Designing a minibinder against a Lactobacillus crispatus toxin

The surface covered by this binder is built from helices, the loop between them and a short stretch of strand, and it mixes acidic side chains with exposed hydrophobic ones. It belongs to an mRNA interferase toxin of the RelE/StbE family, part of a type II toxin-antitoxin system in Lactobacillus crispatus. The binder is a helical protein of 92 residues.

Target sequence: MKRRELRYEEACKKDLKFLSKVDRTIITDVKAAVDILLDYELLPDEYKDHPLQRLYSGYNDFHVRDPEKGEKPDDKNDVVIYKLQNSGKKLLLVRVGSHLKLFHDQYSSK

Starting binder: QRRFFRLSRRFRRFFRRLARSGKSLEDFVADFVLKIFGIDNADEFSAFVRDFFSRNPGWISRLKERLSPEEAAAVLVDVVYEQWKRFLRRRR

Backbone model:
Amino acid sequence: MKRRELRYEEACKKDLKFLSKVDRTIITDVKAAVDILLDYELLPDEYKDHPLQRLYSGYNDFHVRDPEKGEKPDDKNDVVIYKLQNSGKKLLLVRVGSHLKLFHDQYSSK
Amino acid sequence: QRRFFRLSRRFRRFFRRLARSGKSLEDFVADFVLKIFGIDNADEFSAFVRDFFSRNPGWISRLKERLSPEEAAAVLVDVVYEQWKRFLRRRR
């Protein structure tokens, strides 16, 4: 498979800028997962990559960090929302952040 | 469209030699990465590879289903090495 072209939505650029100030280690984790997805069809199971539904139909998310045991999943998950374009030749990163923040604010308003 | 990974002649020669030895894909990946990338802590890396395979059985099964053994090994070498570097960064 040929390496995909990486693109960012403006909201994702803002998300990454914010995260770089508060937790730079998430940036390296995101990069590691994105590098896999740029060169391969699928992510390892542990990323829990899956299609989104309803208002986010056509997008996927995957988890770069899971909550520690005993924590609520939605409060501590860090996820990446992405979309493949041009028959999979382009990878568009849409958002990066905690699951609670991204889905509580509802992406559909855009 | 799917494309073969850029495999060196060194990788293909090494893969054919180890395939004849009867080693599992897991053992091949561990041995190749240790030898080629010069991993300092061999025991820790071997345990990491074993854990990675146990954590990602569906993905590995999918690779074996869609790719030749040589191609699947090449994907696993690339991904396991990157995940090992991530593992080391998180320990700090």

All structures and changes in binding described here are computed, from a model's assessment of each variant's interface, and none is measured. Each mutant is made from the best design so far, called the reference, and compared with it. Mutations are always in the binder.

We begin with E82K, in helix 5, where the glutamate has no lasting contact with the target. The mutant is a better predicted binder and becomes the reference. The lysine lies against target D35 and forms a salt bridge with it, so the gain probably comes from offering a positive charge to an acidic patch. Elsewhere, binder R89 settles against target T28, and binder D78 comes close to the like charge of target D39.

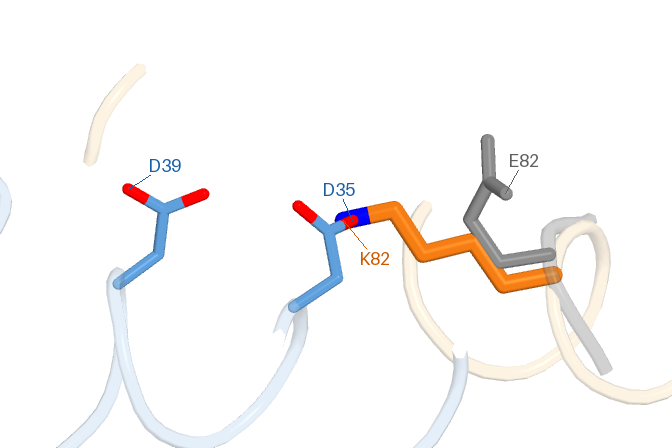
E82K near target D35 and D39, with the old side chain in gray, the new one in orange and target residues in blue. These views use one predicted model apiece and draw its polar contacts as dashes; the description keeps to bonds found in a majority of the models.

R2Y replaces an arginine in helix 1 that does not engage the target. The modelled interface is essentially unchanged, and the reference stays. The tyrosine finds no partner either, which suggests that this position lies outside the binding surface.

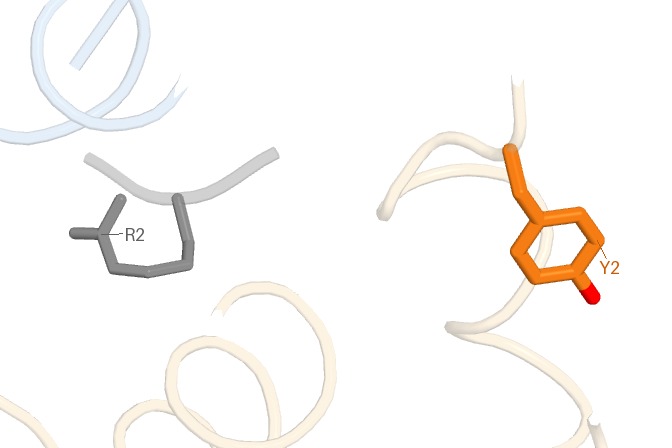
R2Y, with the old binder overlaid on the new pose and no target residue near enough to show.

N56R alters the loop between helices 3 and 4. The asparagine rests against target P44, D45 and E46, hydrogen bonding to the backbone of D45 and E46 and to the E46 side chain. The mutant underperforms badly in silico and is dropped. The model cannot place it on the target with confidence. Arginine might seem suited to acidic neighbours, but it is probably too long to reproduce the close hydrogen bonds of a small amide.

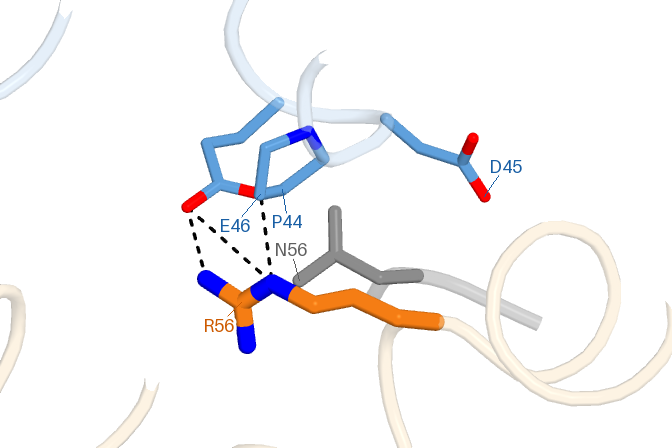
N56R beside target P44, D45 and E46.

R2Q puts a neutral amide in place of the unengaged arginine in helix 1. Predicted binding stays about level, so the mutation is not kept. The glutamine only grazes target D39, apparently too lightly to matter.

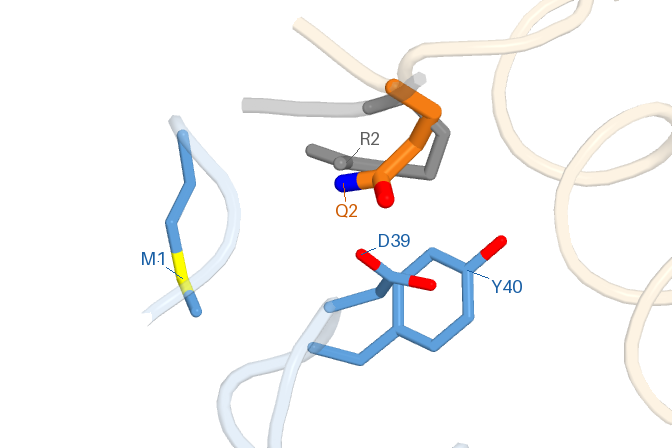
R2Q with target M1, D39 and Y40.

In helix 3, R55E reverses the charge of an arginine that forms a salt bridge with target E46. The modelled interface deteriorates, and R55 is retained. The new glutamate sits near E46, so an attraction has likely become a repulsion.

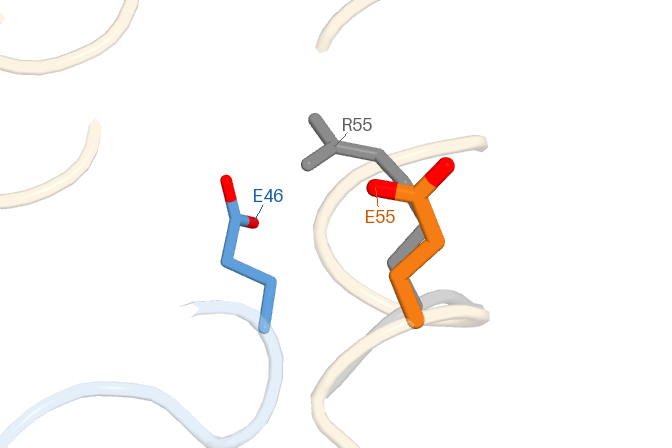
R55E next to target E46.

R2E is also a charge reversal, here at the arginine with no target partner. This mutant performs much like the reference in silico and is set aside. The glutamate makes no stable contact, and charge seems to count for little so far from the interface.

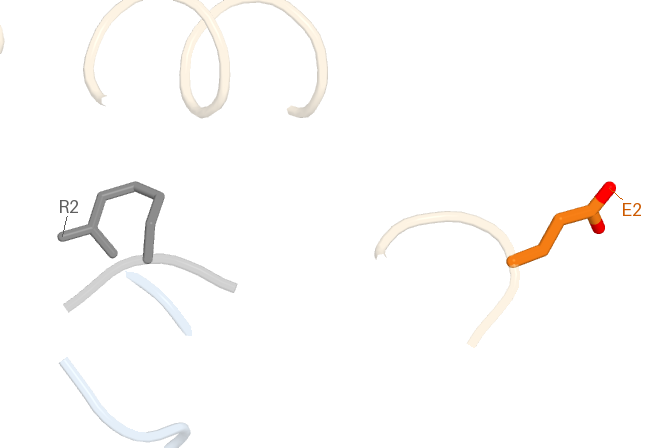
R2E, with the old binder overlaid on the new pose and no target residue in range.

R90D changes a helix 5 arginine with mixed surroundings: it forms a salt bridge with target D29 but also lies near the positive target R65. The result is a poorer predicted binder, which is discarded. The aspartate loses the bridge and places its negative charge near D29. Pairing with D29 appears to be worth more than relief from R65.

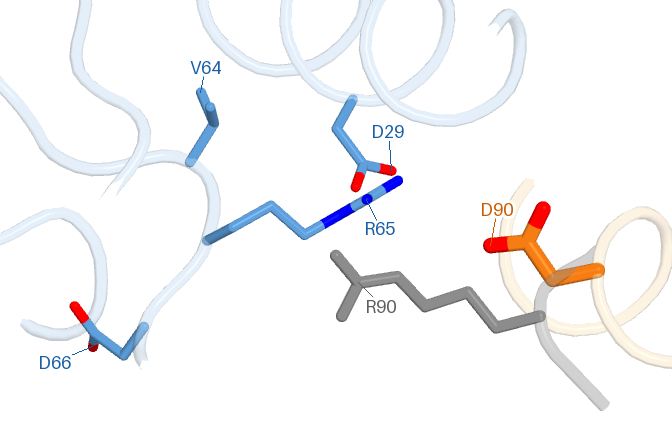
R90D with target D29, V64, R65 and D66.

F52D exchanges a helix 3 phenylalanine, which lies against target P44, for a small acid. The modelled interface deteriorates sharply, and the mutation is rejected. No reliable bound arrangement emerges. Aromatic rings pack well against proline, whereas aspartate offers little nonpolar surface and would bring negative charge toward target E46. Either effect could contribute.

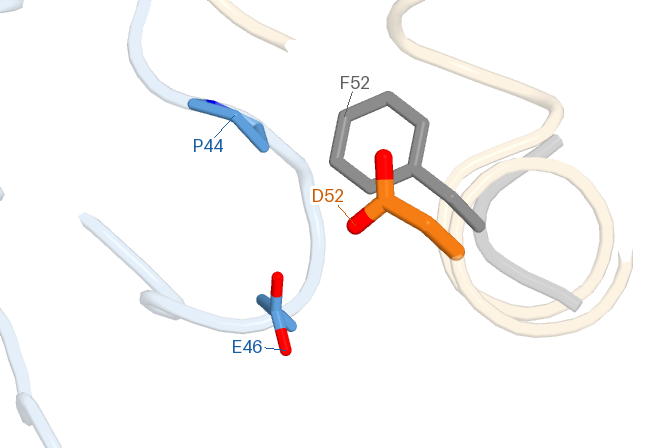
F52D near target P44 and E46.

V79T introduces a hydroxyl into a helix 5 valine that nestles against target I36 and Y40. It underperforms in silico, so the valine stays. Threonine keeps the contact with I36 but loses Y40. Since the two side chains have nearly the same shape, the likely cause is polarity at a hydrophobic spot.

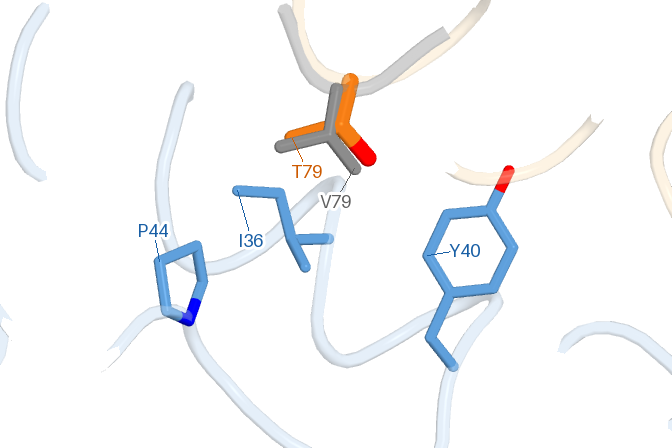
V79T with target I36, Y40 and P44.

R2K keeps the positive charge of the helix 1 arginine, which has no regular target contact. The modelled interface neither improves nor deteriorates appreciably, and the reference stands. Lysine is equally unengaged. With aromatic, neutral, acidic and basic replacements all tolerated, position 2 seems to have little say in predicted binding.

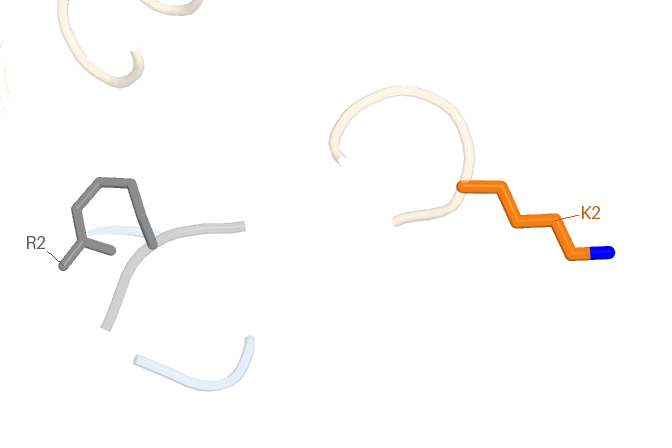
R2K, with the old binder overlaid on the new pose and no target residue close by.

Q83E turns an amide in helix 5 into an acid. The glutamine lies against target Y47 and hydrogen bonds to it. The mutant is a comparable predicted binder and is not adopted. Glutamate preserves both interactions with Y47, which may explain why its nearness to the like charge of target E46 carries no clear cost.

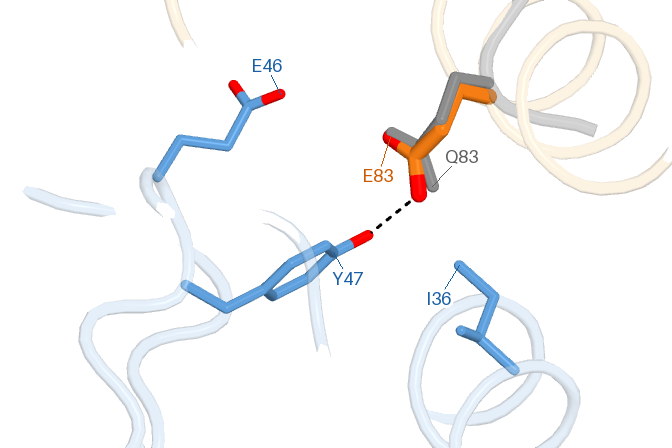
Q83E with target I36, E46 and Y47.

W59F shrinks an aromatic residue in helix 4. The tryptophan covers target L42, L43 and P44 and hydrogen bonds to the L42 backbone, while its own backbone bonds to target D45. The modelled interface improves, and the new reference carries both E82K and W59F. Phenylalanine gives up the bond to L42 but keeps the packing and the bond to D45. Binder R66 now rests on L42, and binder K82 comes near the positive target R3. Perhaps the smaller ring lets the helix seat better against the loop.

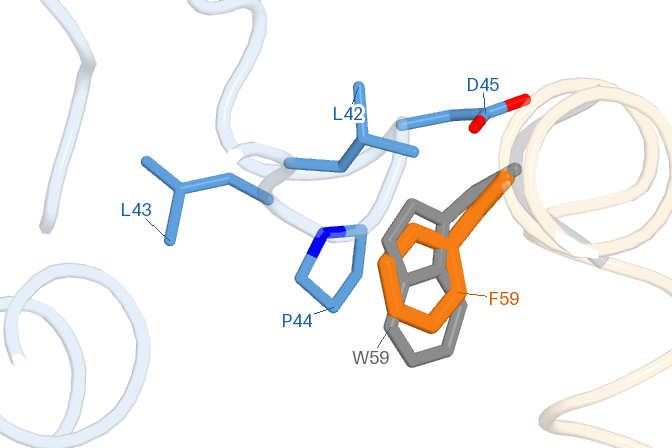
W59F against target L42, L43, P44 and D45.

F4L replaces a helix 1 phenylalanine that only brushes target R3 and D39. There is no real change in silico, and F4 remains. Leucine has no persistent contact, so those glancing interactions probably contribute little.

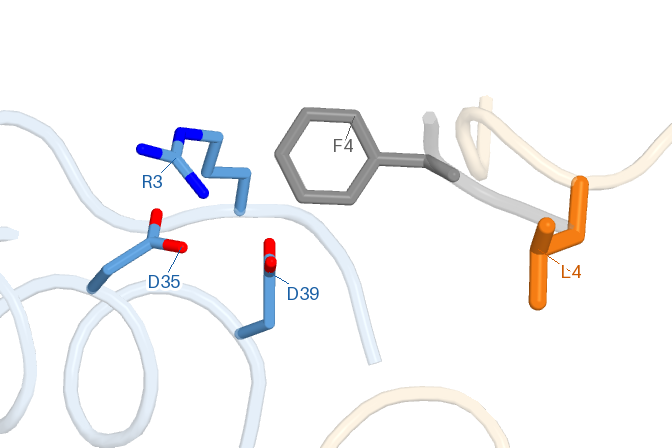
F4L with target R3, D35 and D39.

R89E reverses a charge near the end of helix 5, where the arginine now makes only faint contact with target T28. The mutant outperforms the reference in silico and takes its place, adding R89E to the mutations carried forward. The glutamate packs against T28. Elsewhere, binder R62 hydrogen bonds to the backbone of target L43, binder Q83 meets target I36, and binder R90 meets T28. The glutamate forms no salt bridge with the target, so the benefit may come from a small adjustment of the whole fit.

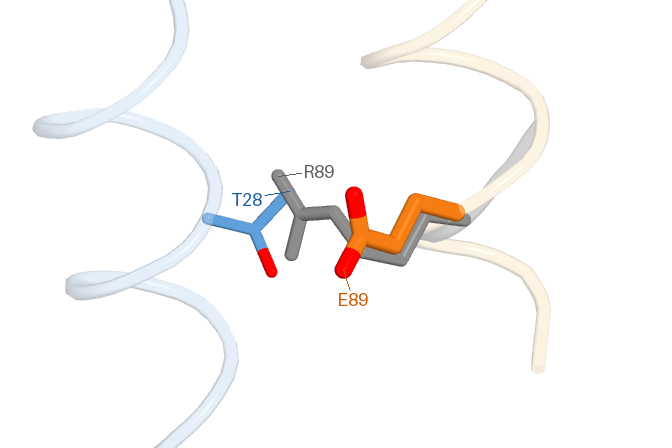
R89E near target T28, with the old binder overlaid on the new pose.

R66P places proline in helix 4, where the arginine leans on target L42. This is a far poorer predicted binder and is not kept. Proline loses the contact with L42. It also lacks the backbone NH that a helix uses for hydrogen bonding, so it may distort the segment carrying binder F59 and R62.

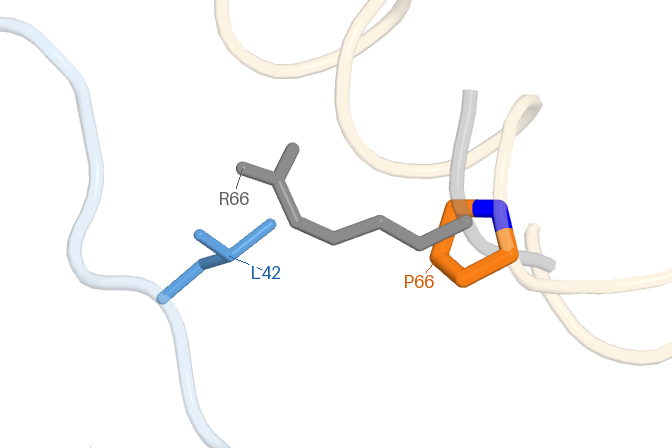
R66P beside target L42.

F4L is now tested on the reference containing R89E, in which F4 has no sustained target contact. Again the modelled interface holds about level, and the reference is unchanged. Leucine also stays clear of the target, consistent with a peripheral position.

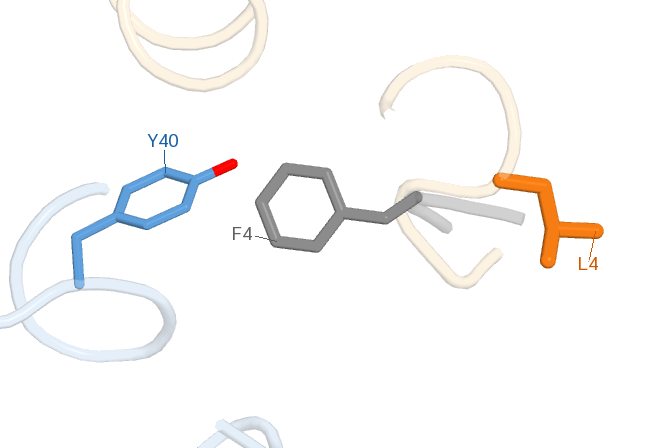
F4L with target Y40.

L25A trims a helix 2 leucine that makes no consistent contact with the target. Mutant and reference perform alike in silico, so the leucine is retained. Alanine gains no contact, and any loss of packing within the binder does not seem to reach the interface.

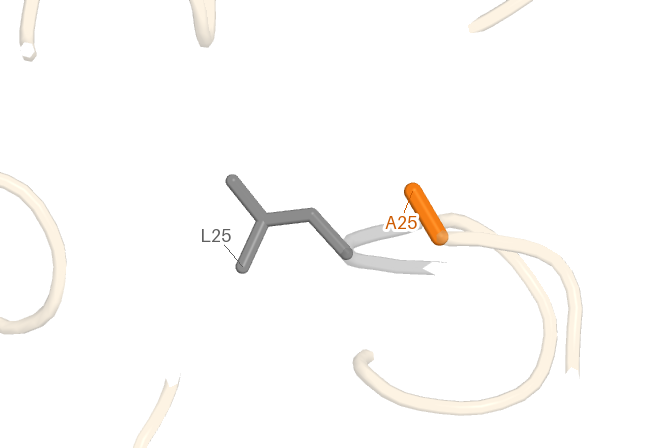
L25A, with the old binder overlaid on the new pose and no target residue near enough to show.

K64M removes a charge from helix 4, at a lysine without a target partner. It yields neither a better nor a poorer predicted binder and is left behind. Methionine finds no partner either, presumably because this position faces away from the target.

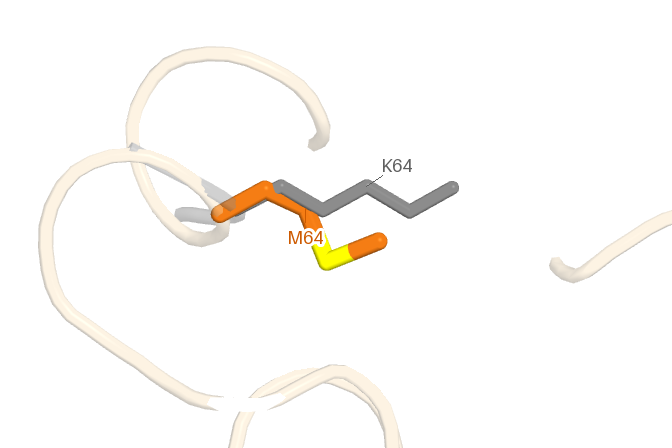
K64M, with no target residue within drawing range.

D78N neutralizes a helix 5 aspartate that lies against target Y40 and hydrogen bonds to it, while sitting near the like charge of target D39. The modelled interface deteriorates greatly, and D78 stays. Asparagine loses both interactions with Y40 and merely skims D39. Binder R62 loses its hydrogen bond to target L43 and its salt bridge with D45, and binder Q83 leaves I36, although binder R86 gains packing against target Y47. A carboxylate is a stronger hydrogen bond acceptor than an amide, and its hold on Y40 may steady the whole pose, outweighing repulsion from D39.

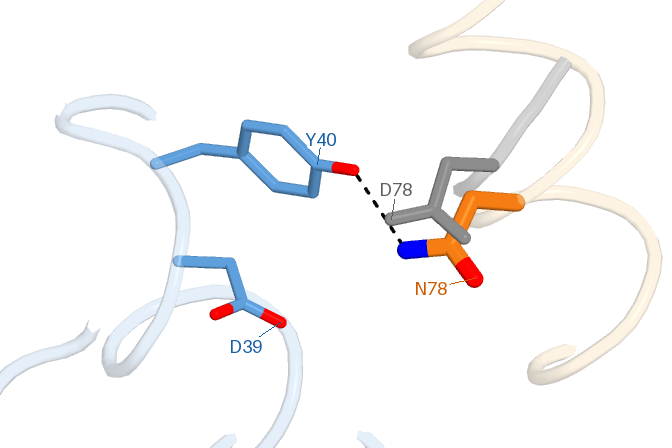
D78N with target D39 and Y40.

The best design overall combines E82K, W59F and R89E. It is a far better predicted binder than the starting design, and its interface is modelled with confidence.

Final binder: QRRFFRLSRRFRRFFRRLARSGKSLEDFVADFVLKIFGIDNADEFSAFVRDFFSRNPGFISRLKERLSPEEAAAVLVDVVYKQWKRFLERRR

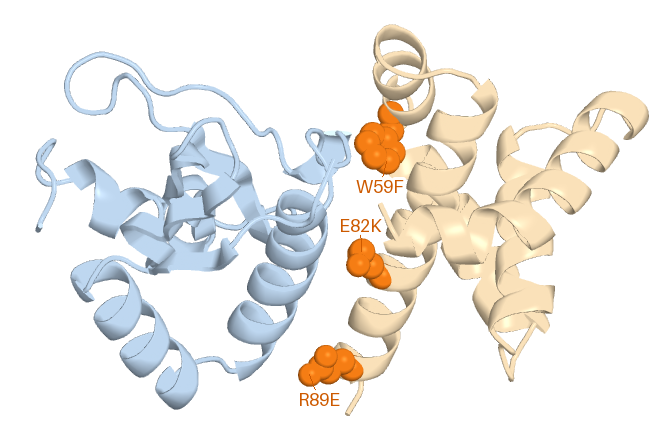
The final complex, with the target in pale blue, the binder in pale orange and the side chains that differ from the start as orange spheres.

The predictions favor a binder that fits closely around target residues L42 to E46. That means an aromatic ring at binder position 52 against P44, a compact asparagine at 56 for the backbone of D45 and E46, phenylalanine over tryptophan at 59, and an intact helix 4 with R66 reaching L42. Along helix 5, they favor a nonpolar valine at 79 for target I36 and Y40, an aspartate at 78 for Y40, and glutamate over arginine at 89 beside T28. Position 83 can meet target Y47 with either glutamine or glutamate.

The target's acidic residues are best matched, in these models, by positive side chains: binder R55 for E46, K82 for D35 and D39, and R90 for D29. Binder R62 and R86 also form salt bridges, though neither is tested by mutation. Binder positions 2, 4, 25 and 64 tolerate the replacements tried. The changes to avoid are acids at 52, 55 or 90, a polar group at 79, proline at 66, and charge matching that sacrifices well placed hydrogen bonds, as with arginine at 56 or asparagine at 78.